Mutating a nanobody against a mycobacterial beta-lactamase-related protein

The target was a beta-lactamase-related domain-containing protein from Mycobacteriaceae, possibly a single domain of it.

Target sequence: MPGDPTATVWASTFVPAKSPIPGYGQDGYSVAWVDTPDGRLQVLVLGPRPEPGTVGRVVEKTLGDIATVVFEGDPT

Starting nanobody, numbered sequentially rather than by an antibody scheme: QVQLVESGGGLVQAGGSLRLSCAASRSSDGIILMGWYRQAPGKQRELVADIFNVGTTIYADSVKGRFTIARDNAKNTAYLQMNSLKPEDTAVYYCNAFDILGERPNLWGQGTQVTVSS

Co-folded model of the target and the binder:
């Protein structure tokens, strides 16, 4: 069974600079510290900067040609 | 395979200062964050300070105004200047780096003990 990817944002910030990943964050990007059952992680964010307390998931995505784990907020 | 090499730490009296260093073993344009977490016995690891490659800094409230993080991108090295140390700052301090281009993006140092006596 897949594990629970649930994550809650502890803190986040927006970096107003071009990311080094082609095709991702070319006008800026967000980084979040998220709490998971396995501890606190630093992850890139898909979508807008999430506020503290935002619930979502940590999921594997390909950004440019880099596979990494990102935070994605739950749809409302 | 980037490695983090930590130095600094030790025993200091309350009110004293220490400086921690953390060097990445090679240059990477993908190292967007360097910083420190700390863990005291029986407590969860907590963020102390982070610095972005573009210079933006984040500090835990408990250290704001006392600790300063800096980064020398040419040397791939971060520094944590810890002033006005208190006994509650006693912990193992772990250097952390986030390399978004690496196969292992979340990098951790070995940790260094900081002990502040009253």
């Amino acid at each position: 069974m897949p594990g629970d990817p649930t994550a809650t944002v502890w803190a986040s910030t927006f970096v107003p600079a071009k990311s080094p990943i082609p095709g991702y964050g070319q006008d800026g990007y967000s980084v979040a510290w998220v709490d998971t059952p396995d501890g606190r992680l630093q992850v890139l964010v898909l979508g807008p900067r999430p506020e503290p307390g935002t619930v979502g998931r940590v999921v594997e995505k390909t950004l440019g040609d880099i596979a990494t784990v990102v935070f994605e907020g739950d749809p409302t | 395979q980037v490695q983090l090499v930590e130095s600094g730490g030790g025993l200091v009296q309350a009110g004293g200062s220490l400086r921690l260093s953390c060097a990445a073993s090679r240059s990477s344009d993908g190292i967007i964050l360097m910083g420190w977490y700390r863990q005291a016995p029986g407590k969860q690891r907590e963020l102390v300070a982070d610095i972005f490659n573009v210079g933006t800094t984040i500090y835990a409230d408990s250290v704001k105004g006392r600790f300063t993080i800096a980064r020398d991108n040419a040397k791939n090295t971060a520094y944590l200047q810890m002033n006005s140390l208190k006994p509650e700052d006693t912990a193992v301090y772990y250097c952390n780096a986030f390399d978004i281009l690496g196969e292992r993006p979340n990098l951790w140092g070995q940790g260094t003990q900081v002990t502040v006596s009253s």

Every structure and outcome here reflects a computer model's view of the interface, not a laboratory measurement.

The first variant combined Asn96Tyr and Phe98Asp in the binder's CDR3. Asn96 had hydrogen-bonded to target Gln42, and Phe98 had rested against target Gln42, Val43 and Leu44. The result was likely a poorer binder than the running best, at this point the starting design. The model could not place it reliably on the target. Crowding by tyrosine or a charge beside nonpolar residues could each have been responsible.

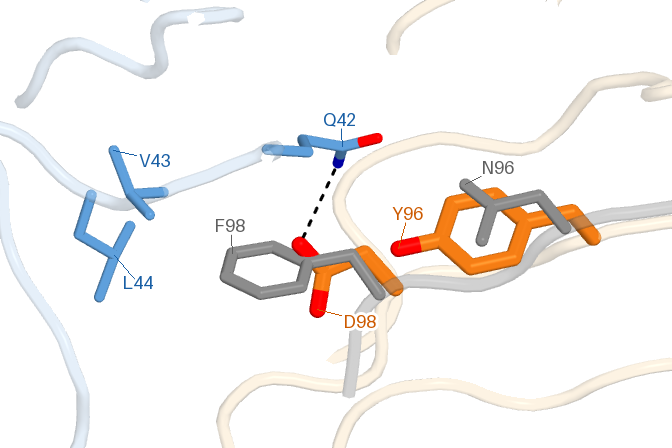
Asn96Tyr and Phe98Asp near target Gln42, Val43 and Leu44, with old side chains in gray, new ones in orange and target residues in blue. Here and below, any dashes link polar atoms that lie close in one sampled model; the discussion ignores those that don't recur across predictions.

Leu101Asp replaced a CDR3 leucine that had touched target Ile66. This variant was predicted to bind less avidly than the running best, and its position on the target was uncertain. Aspartate is costly to remove from water, and an isoleucine neighbor probably offered nothing in return.

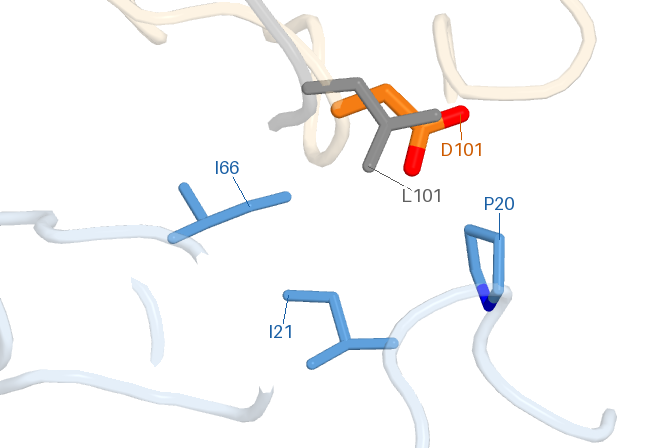
Leu101Asp with target Pro20, Ile21 and Ile66.

Ile100Trp enlarged the CDR3 residue nestled against target Pro20, Ile21 and Leu44. Compared with the running best, the computed outcome was negative for binding. No dependable complex emerged. Tryptophan is hydrophobic like this patch, but its rigid double ring may have been too large to fit.

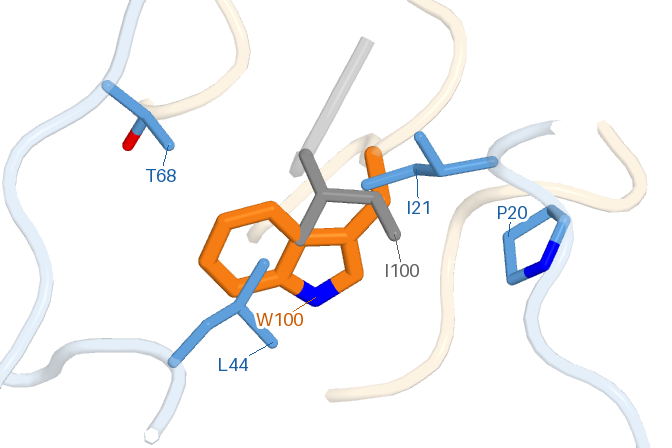
Ile100Trp with target Pro20, Ile21, Leu44 and Thr68.

Val54Trp in CDR2 was paired with Ile100Thr in CDR3. Val54 had only grazed target Val15 and Ala17, while Ile100 had sat against target Pro20, Ile21 and Leu44. Benchmarked against the running best, the pair ranked lower for predicted binding, and the model settled on no convincing arrangement. Threonine's hydroxyl may have suited the nonpolar patch poorly, but the added bulk at position 54 could equally have been the cause.

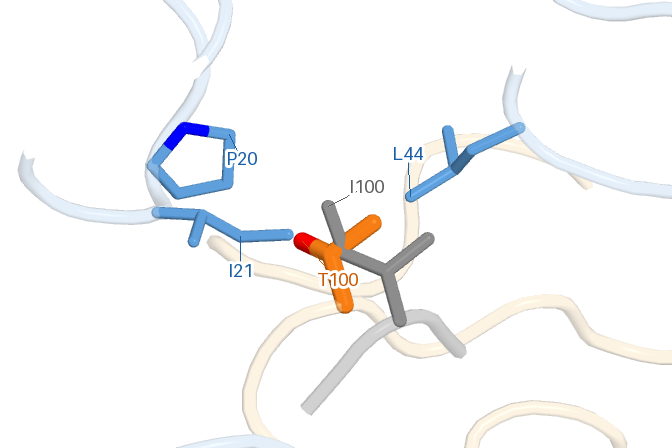
Ile100Thr with target Pro20, Ile21 and Leu44.

Ile58Leu moved the branch point of a CDR2 side chain that had lain against target Thr13 and Trp33. In its presence, predicted binding appeared unaffected. Leucine kept the contact with target Trp33 and lost the one with Thr13, which suggested that the latter mattered little in this design. The mutation was not kept.

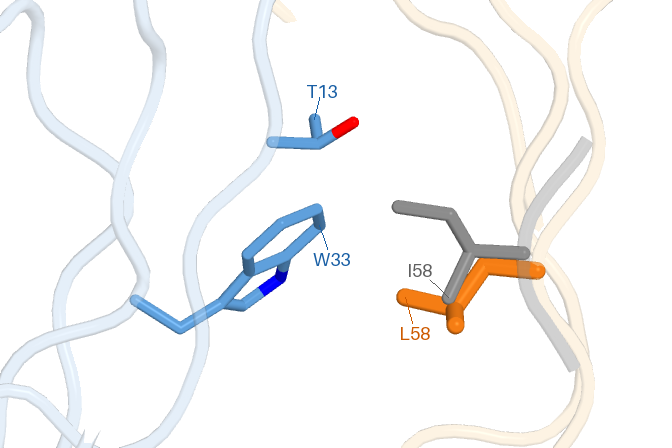
Ile58Leu with target Thr13 and Trp33.

Asn96Trp changed only the CDR3 asparagine that had hydrogen-bonded to target Gln42. Introduced into the running best, it produced a loss in predicted binding, with no trustworthy placement on the target. Both variants with an aromatic ring here had now fared poorly, consistent with a tight site suited to a small polar side chain.

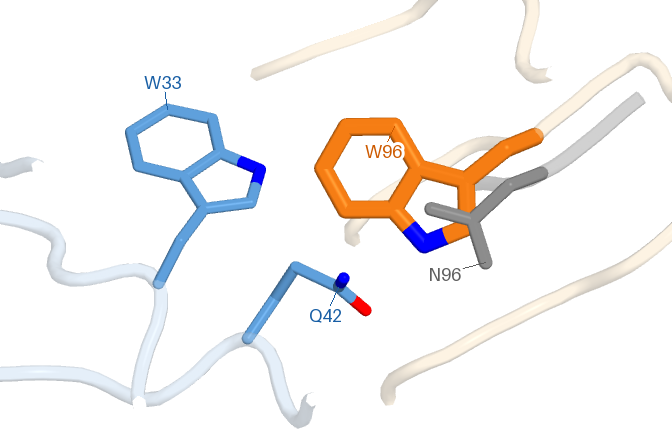
Asn96Trp with target Trp33 and Gln42.

Phe98Val shortened the CDR3 side chain that had covered target Gln42, Val43 and Leu44. It likely made a poorer binder than the running best, and the binding geometry was left unresolved. Valine is also nonpolar, so hydrophobicity alone seemed insufficient. The ring's reach and flat face were probably needed to span this stretch of target strand.

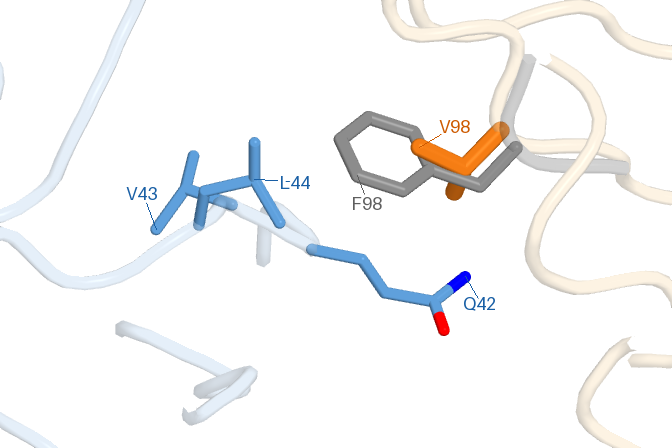
Phe98Val with target Gln42, Val43 and Leu44.

Ile32Val trimmed one carbon from a CDR1 residue in contact with target Pro20 and Tyr29. The variant was expected to bind about as well as the running best. Valine merely brushed target Tyr29, and binder Ile58 lost target Thr13, but binder Phe98 gained a contact with target Val31. These shifts may have offset each other, and Ile32 was retained.

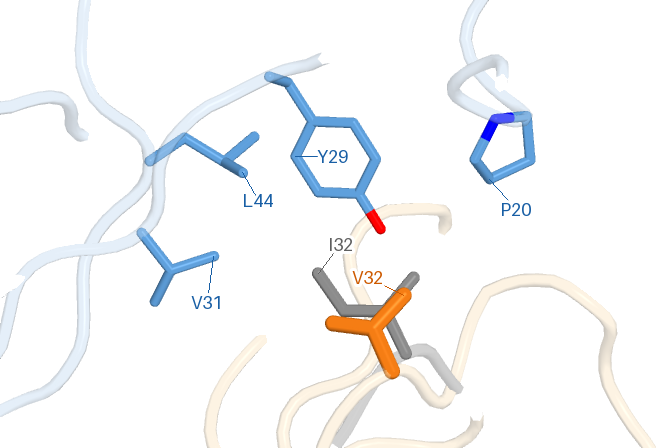
Ile32Val with target Pro20, Tyr29, Val31 and Leu44.

Pro105Arg altered a CDR3 position that had made no lasting contact with the target. Against the running best, the computed outcome was flat for binding. Arginine reached target Thr68, lying against it and forming a hydrogen bond. Pinning down a long, flexible side chain may have cost as much as that bond returned, and the mutation was set aside.

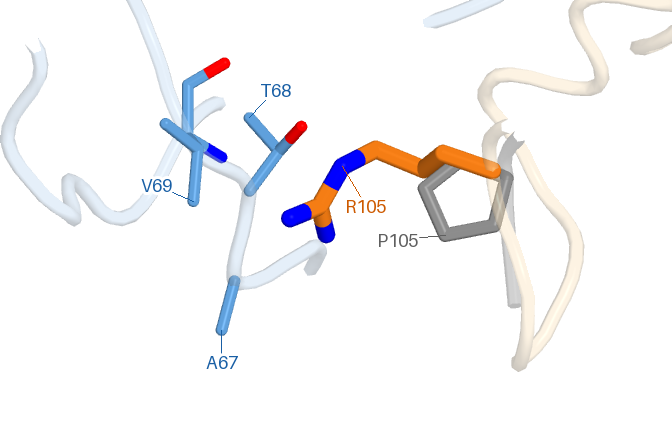
Pro105Arg with target Ala67, Thr68 and Val69.

Phe52Leu removed a CDR2 ring that had touched target Thr13, Val15 and Val31. The variant ranked higher than the running best for predicted binding and replaced it. Leucine held only target Val15, but the surrounding interface shifted. Binder Leu33, Leu47 and Val54 gained contacts with target Gln42, Arg40 and Val15, respectively. Binder Tyr37 lost its hydrogen bond to target Trp33, Ile58 lost target Thr13, and Leu101 lost target Ile66. The smaller side chain may have let the nanobody settle more comfortably as a whole.

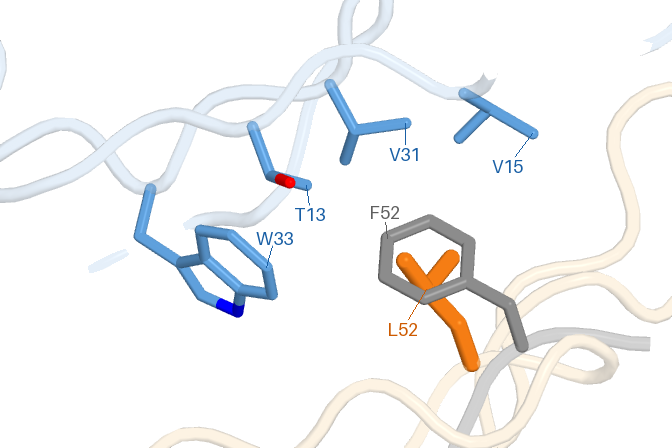
Phe52Leu with target Thr13, Val15, Val31 and Trp33.

On this new background, Ile100Met put a flexible chain where CDR3 had met target Pro20, Ile21 and Leu44. Modelled binding appeared unaffected. Methionine kept all three partners and added target Tyr24 and Tyr29, but binder Leu47, Phe98 and Leu101 lost target Trp33, Val43 and Ile21, respectively. Its longer reach apparently came at the expense of other residues, and it was not adopted.

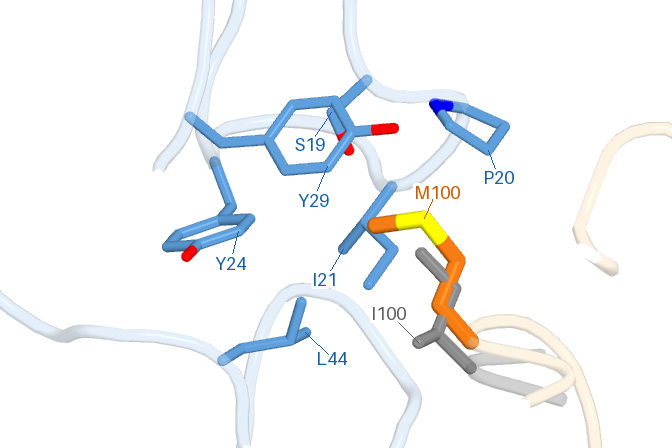
Ile100Met with target Pro20, Ile21, Tyr24, Tyr29 and Leu44.

Ile100Val and Gly102Ser came together in CDR3. Ile100 had engaged target Pro20, Ile21 and Leu44, whereas Gly102 had no consistent partner. Introduced into the running best, they produced a gain in predicted binding, and both were carried forward. Valine kept the same three contacts, and serine made no persistent one. Binder Asn106 gained a hydrogen bond to target Gln42, while binder Leu47 lost target Trp33 and Phe98 lost target Leu44. A more compact side chain or a less flexible backbone may have reseated the loop, but neither mutation could be credited separately.

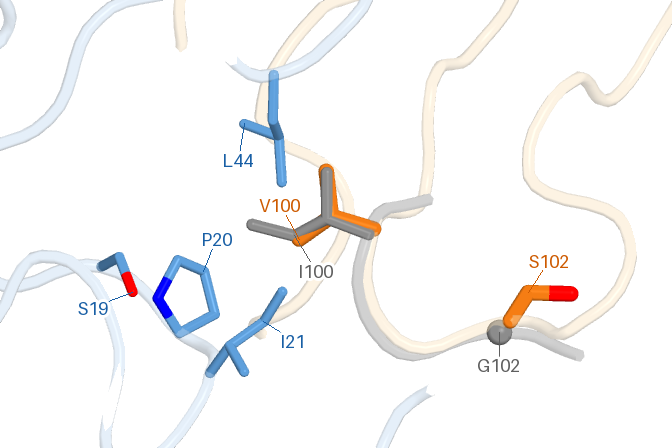
Ile100Val and Gly102Ser with target Pro20, Ile21 and Leu44.

Asp50Tyr replaced a CDR2 aspartate that had both touched and hydrogen-bonded to target Trp33. This was likely a much poorer binder than the running best. Tyrosine lay against target Trp33 and Gln42 but hydrogen-bonded to Gln42 instead. Binder Tyr37, Leu47 and Leu52 gained contacts with target Gln42, Trp33 and Thr13, respectively, while binder Leu33 lost target Gln42. The additions evidently did not compensate, suggesting that a short acceptor paired with the target tryptophan's ring NH was worth more.

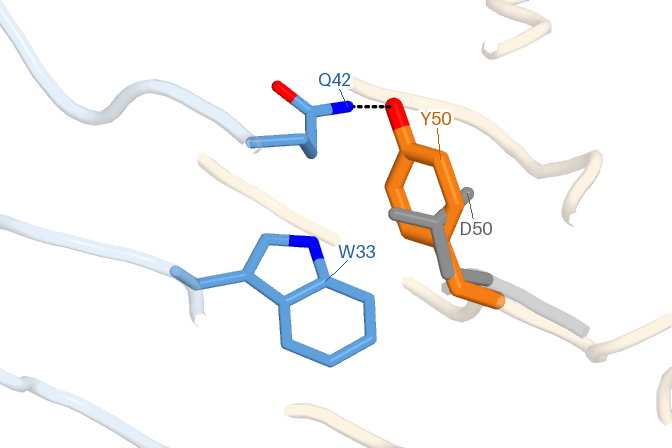
Asp50Tyr with target Trp33 and Gln42.

Phe98Asn put a small amide in place of the CDR3 ring, which by then rested on target Gln42 and Val43. The variant was predicted to bind far less avidly than the running best. Asparagine hydrogen-bonded to the backbone of target Gln42 but did not reproduce the ring's packing. Other contacts were reshuffled, with binder Asp50 gaining a bond to target Gln42 and binder Ile32, Leu33 and Leu52 losing target Tyr29, Trp33 and Val15, respectively. As with valine, the missing ring was the probable cause.

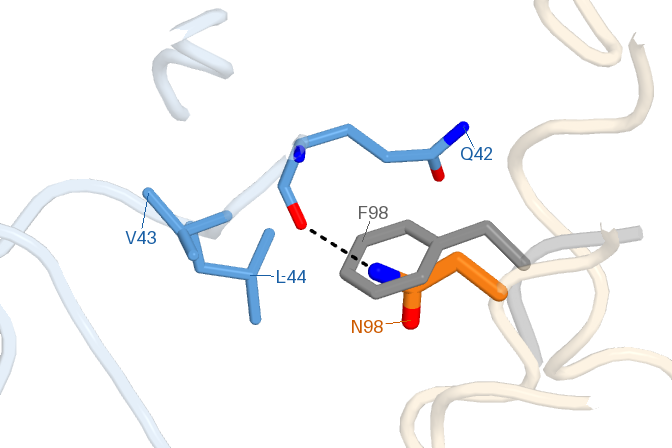
Phe98Asn with target Gln42, Val43 and Leu44.

Ile58Leu was tried again, now that this CDR2 isoleucine touched target Trp10 and Trp33. Against the running best, the computed outcome was strongly negative for binding. Leucine kept both tryptophans, binder Phe98 regained target Leu44, and binder Leu47 lost target Arg40. These small shifts did not explain so large a drop. The same mutation had been neutral in the starting design, so its effect apparently depended on the background.

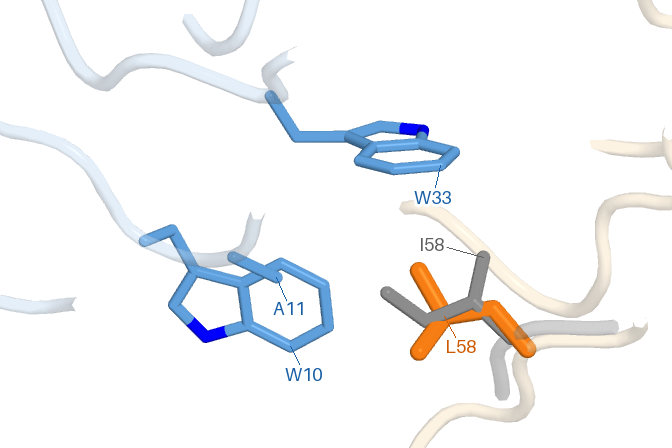
Ile58Leu with target Trp10, Ala11 and Trp33.

Thr56Arg in CDR2 was combined with Phe98Ile in CDR3. Thr56 had only skimmed target Thr13, while Phe98 had covered target Gln42 and Val43. Benchmarked against the running best, the variant ranked far lower for predicted binding, and no reliable complex was found. This fitted the pattern seen whenever the ring at position 98 was removed, although the arginine may also have contributed.

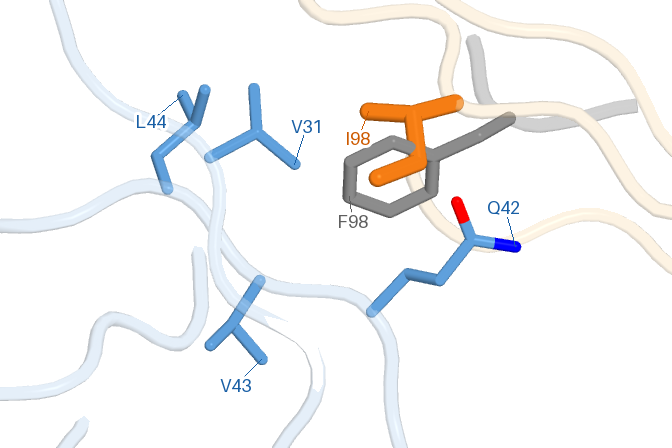
Phe98Ile with target Val31, Gln42, Val43 and Leu44.

Leu33Asn changed a binder CDR1 leucine that had leaned on target Trp33 and Gln42. In its presence, predicted binding appeared greatly diminished, and the model could not dock the variant with any certainty. The two side chains are similar in size, so polarity was the likelier problem. An amide makes a poor substitute for a hydrocarbon against tryptophan.

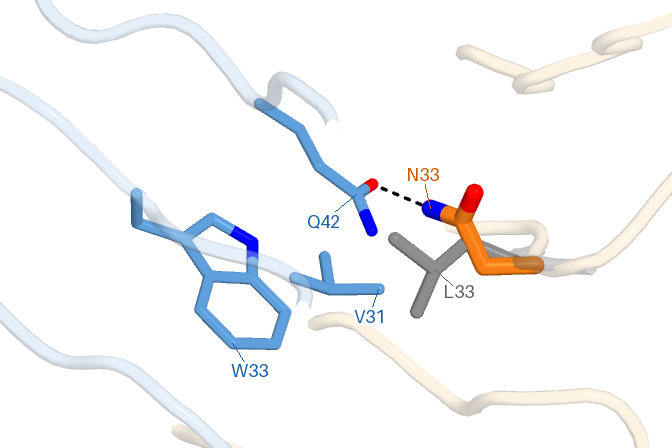
Leu33Asn with target Val31, Trp33 and Gln42.

Leu101Phe enlarged a CDR3 residue that now lay against target Pro20 and Ile21. Introduced into the running best, it produced a large loss in predicted binding. The ring kept target Pro20 but traded Ile21 for Ile66. Binder Ile32 lost target Tyr29, and binder Asn106 lost its hydrogen bond to target Gln42. The ring may have nudged the loop out of place. Together with the aspartate result, this suggested that position 101 needed both leucine's nonpolar character and its shape.

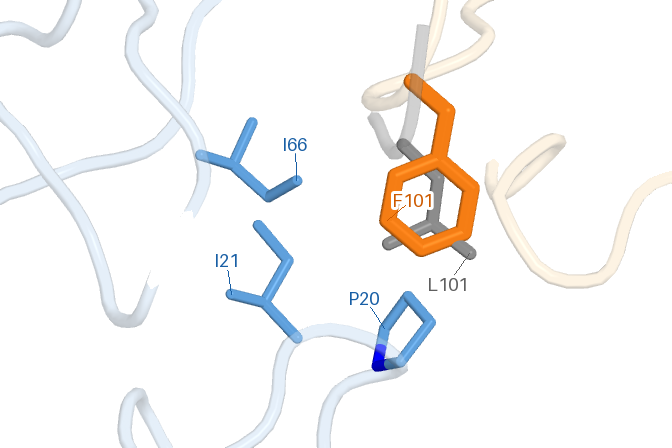
Leu101Phe with target Pro20, Ile21 and Ile66.

Asn106His replaced the CDR3 asparagine that had hydrogen-bonded to target Gln42. It likely made a better binder than the running best and was kept. Histidine lay against target Leu41 and Gln42 and hydrogen-bonded to the Gln42 backbone. Binder Tyr37, in the framework, gained hydrogen bonds to target Gln42 and the backbone of target Arg40, and binder Asp50 also bonded to target Gln42. A ring that could both pack and hydrogen-bond probably helped secure the nanobody along this strand.

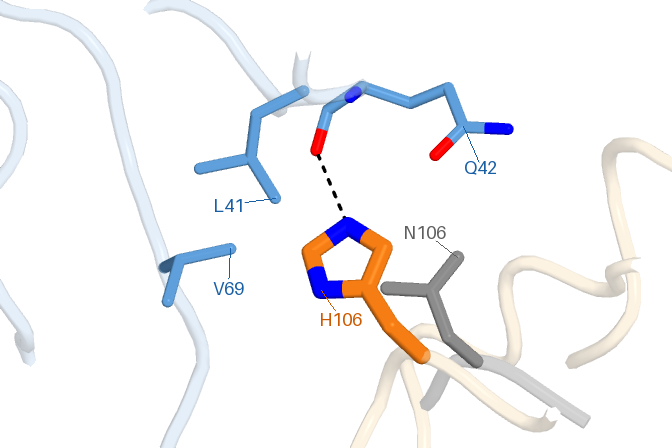
Asn106His with target Leu41, Gln42 and Val69.

The best design overall carried Phe52Leu, Ile100Val, Gly102Ser and Asn106His. It ranked far above the starting nanobody for predicted binding, and its interface was modelled with confidence.

Final sequence: QVQLVESGGGLVQAGGSLRLSCAASRSSDGIILMGWYRQAPGKQRELVADILNVGTTIYADSVKGRFTIARDNAKNTAYLQMNSLKPEDTAVYYCNAFDVLSERPHLWGQGTQVTVSS

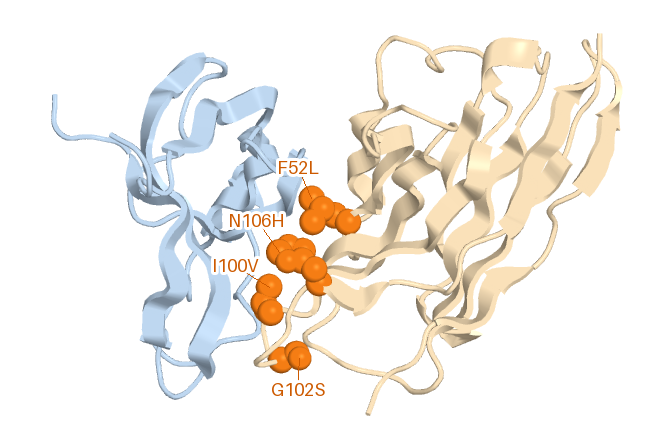
The final complex, with the target in pale blue, the binder in pale orange and side chains that differ from the start as orange spheres.

The predictions favored a binder centered on target Gln42 and Trp33. Binder Tyr37, Asp50, Asn96 and His106 all hydrogen-bonded to Gln42, and Asp50 also bonded to Trp33. Short polar side chains were preferred at binder positions 50 and 96, and histidine was preferred to asparagine at 106. Nonpolar support came from binder Phe98 across target Gln42, Val43 and Leu44, and from binder Leu33 against target Trp33 and Gln42.

Around this center, the predictions favored modest aliphatic side chains. Binder Val100, adopted together with Ser102, and Leu101 covered target Pro20 and Ile21, while binder Ile32 met target Pro20 and Tyr29. Binder Leu52 and Val54 met target Val15, and binder Leu47 and Ile58 lay against target Trp10, with Ile58 preferred to leucine in the improved background.

The predictions argued against removing the ring at binder position 98, placing large aromatics at 50, 96, 100 or 101, or putting polar groups at 33 or 101. Extra contacts from a mutated residue were no guarantee of stronger predicted binding, and the fit of the whole interface seemed to matter more.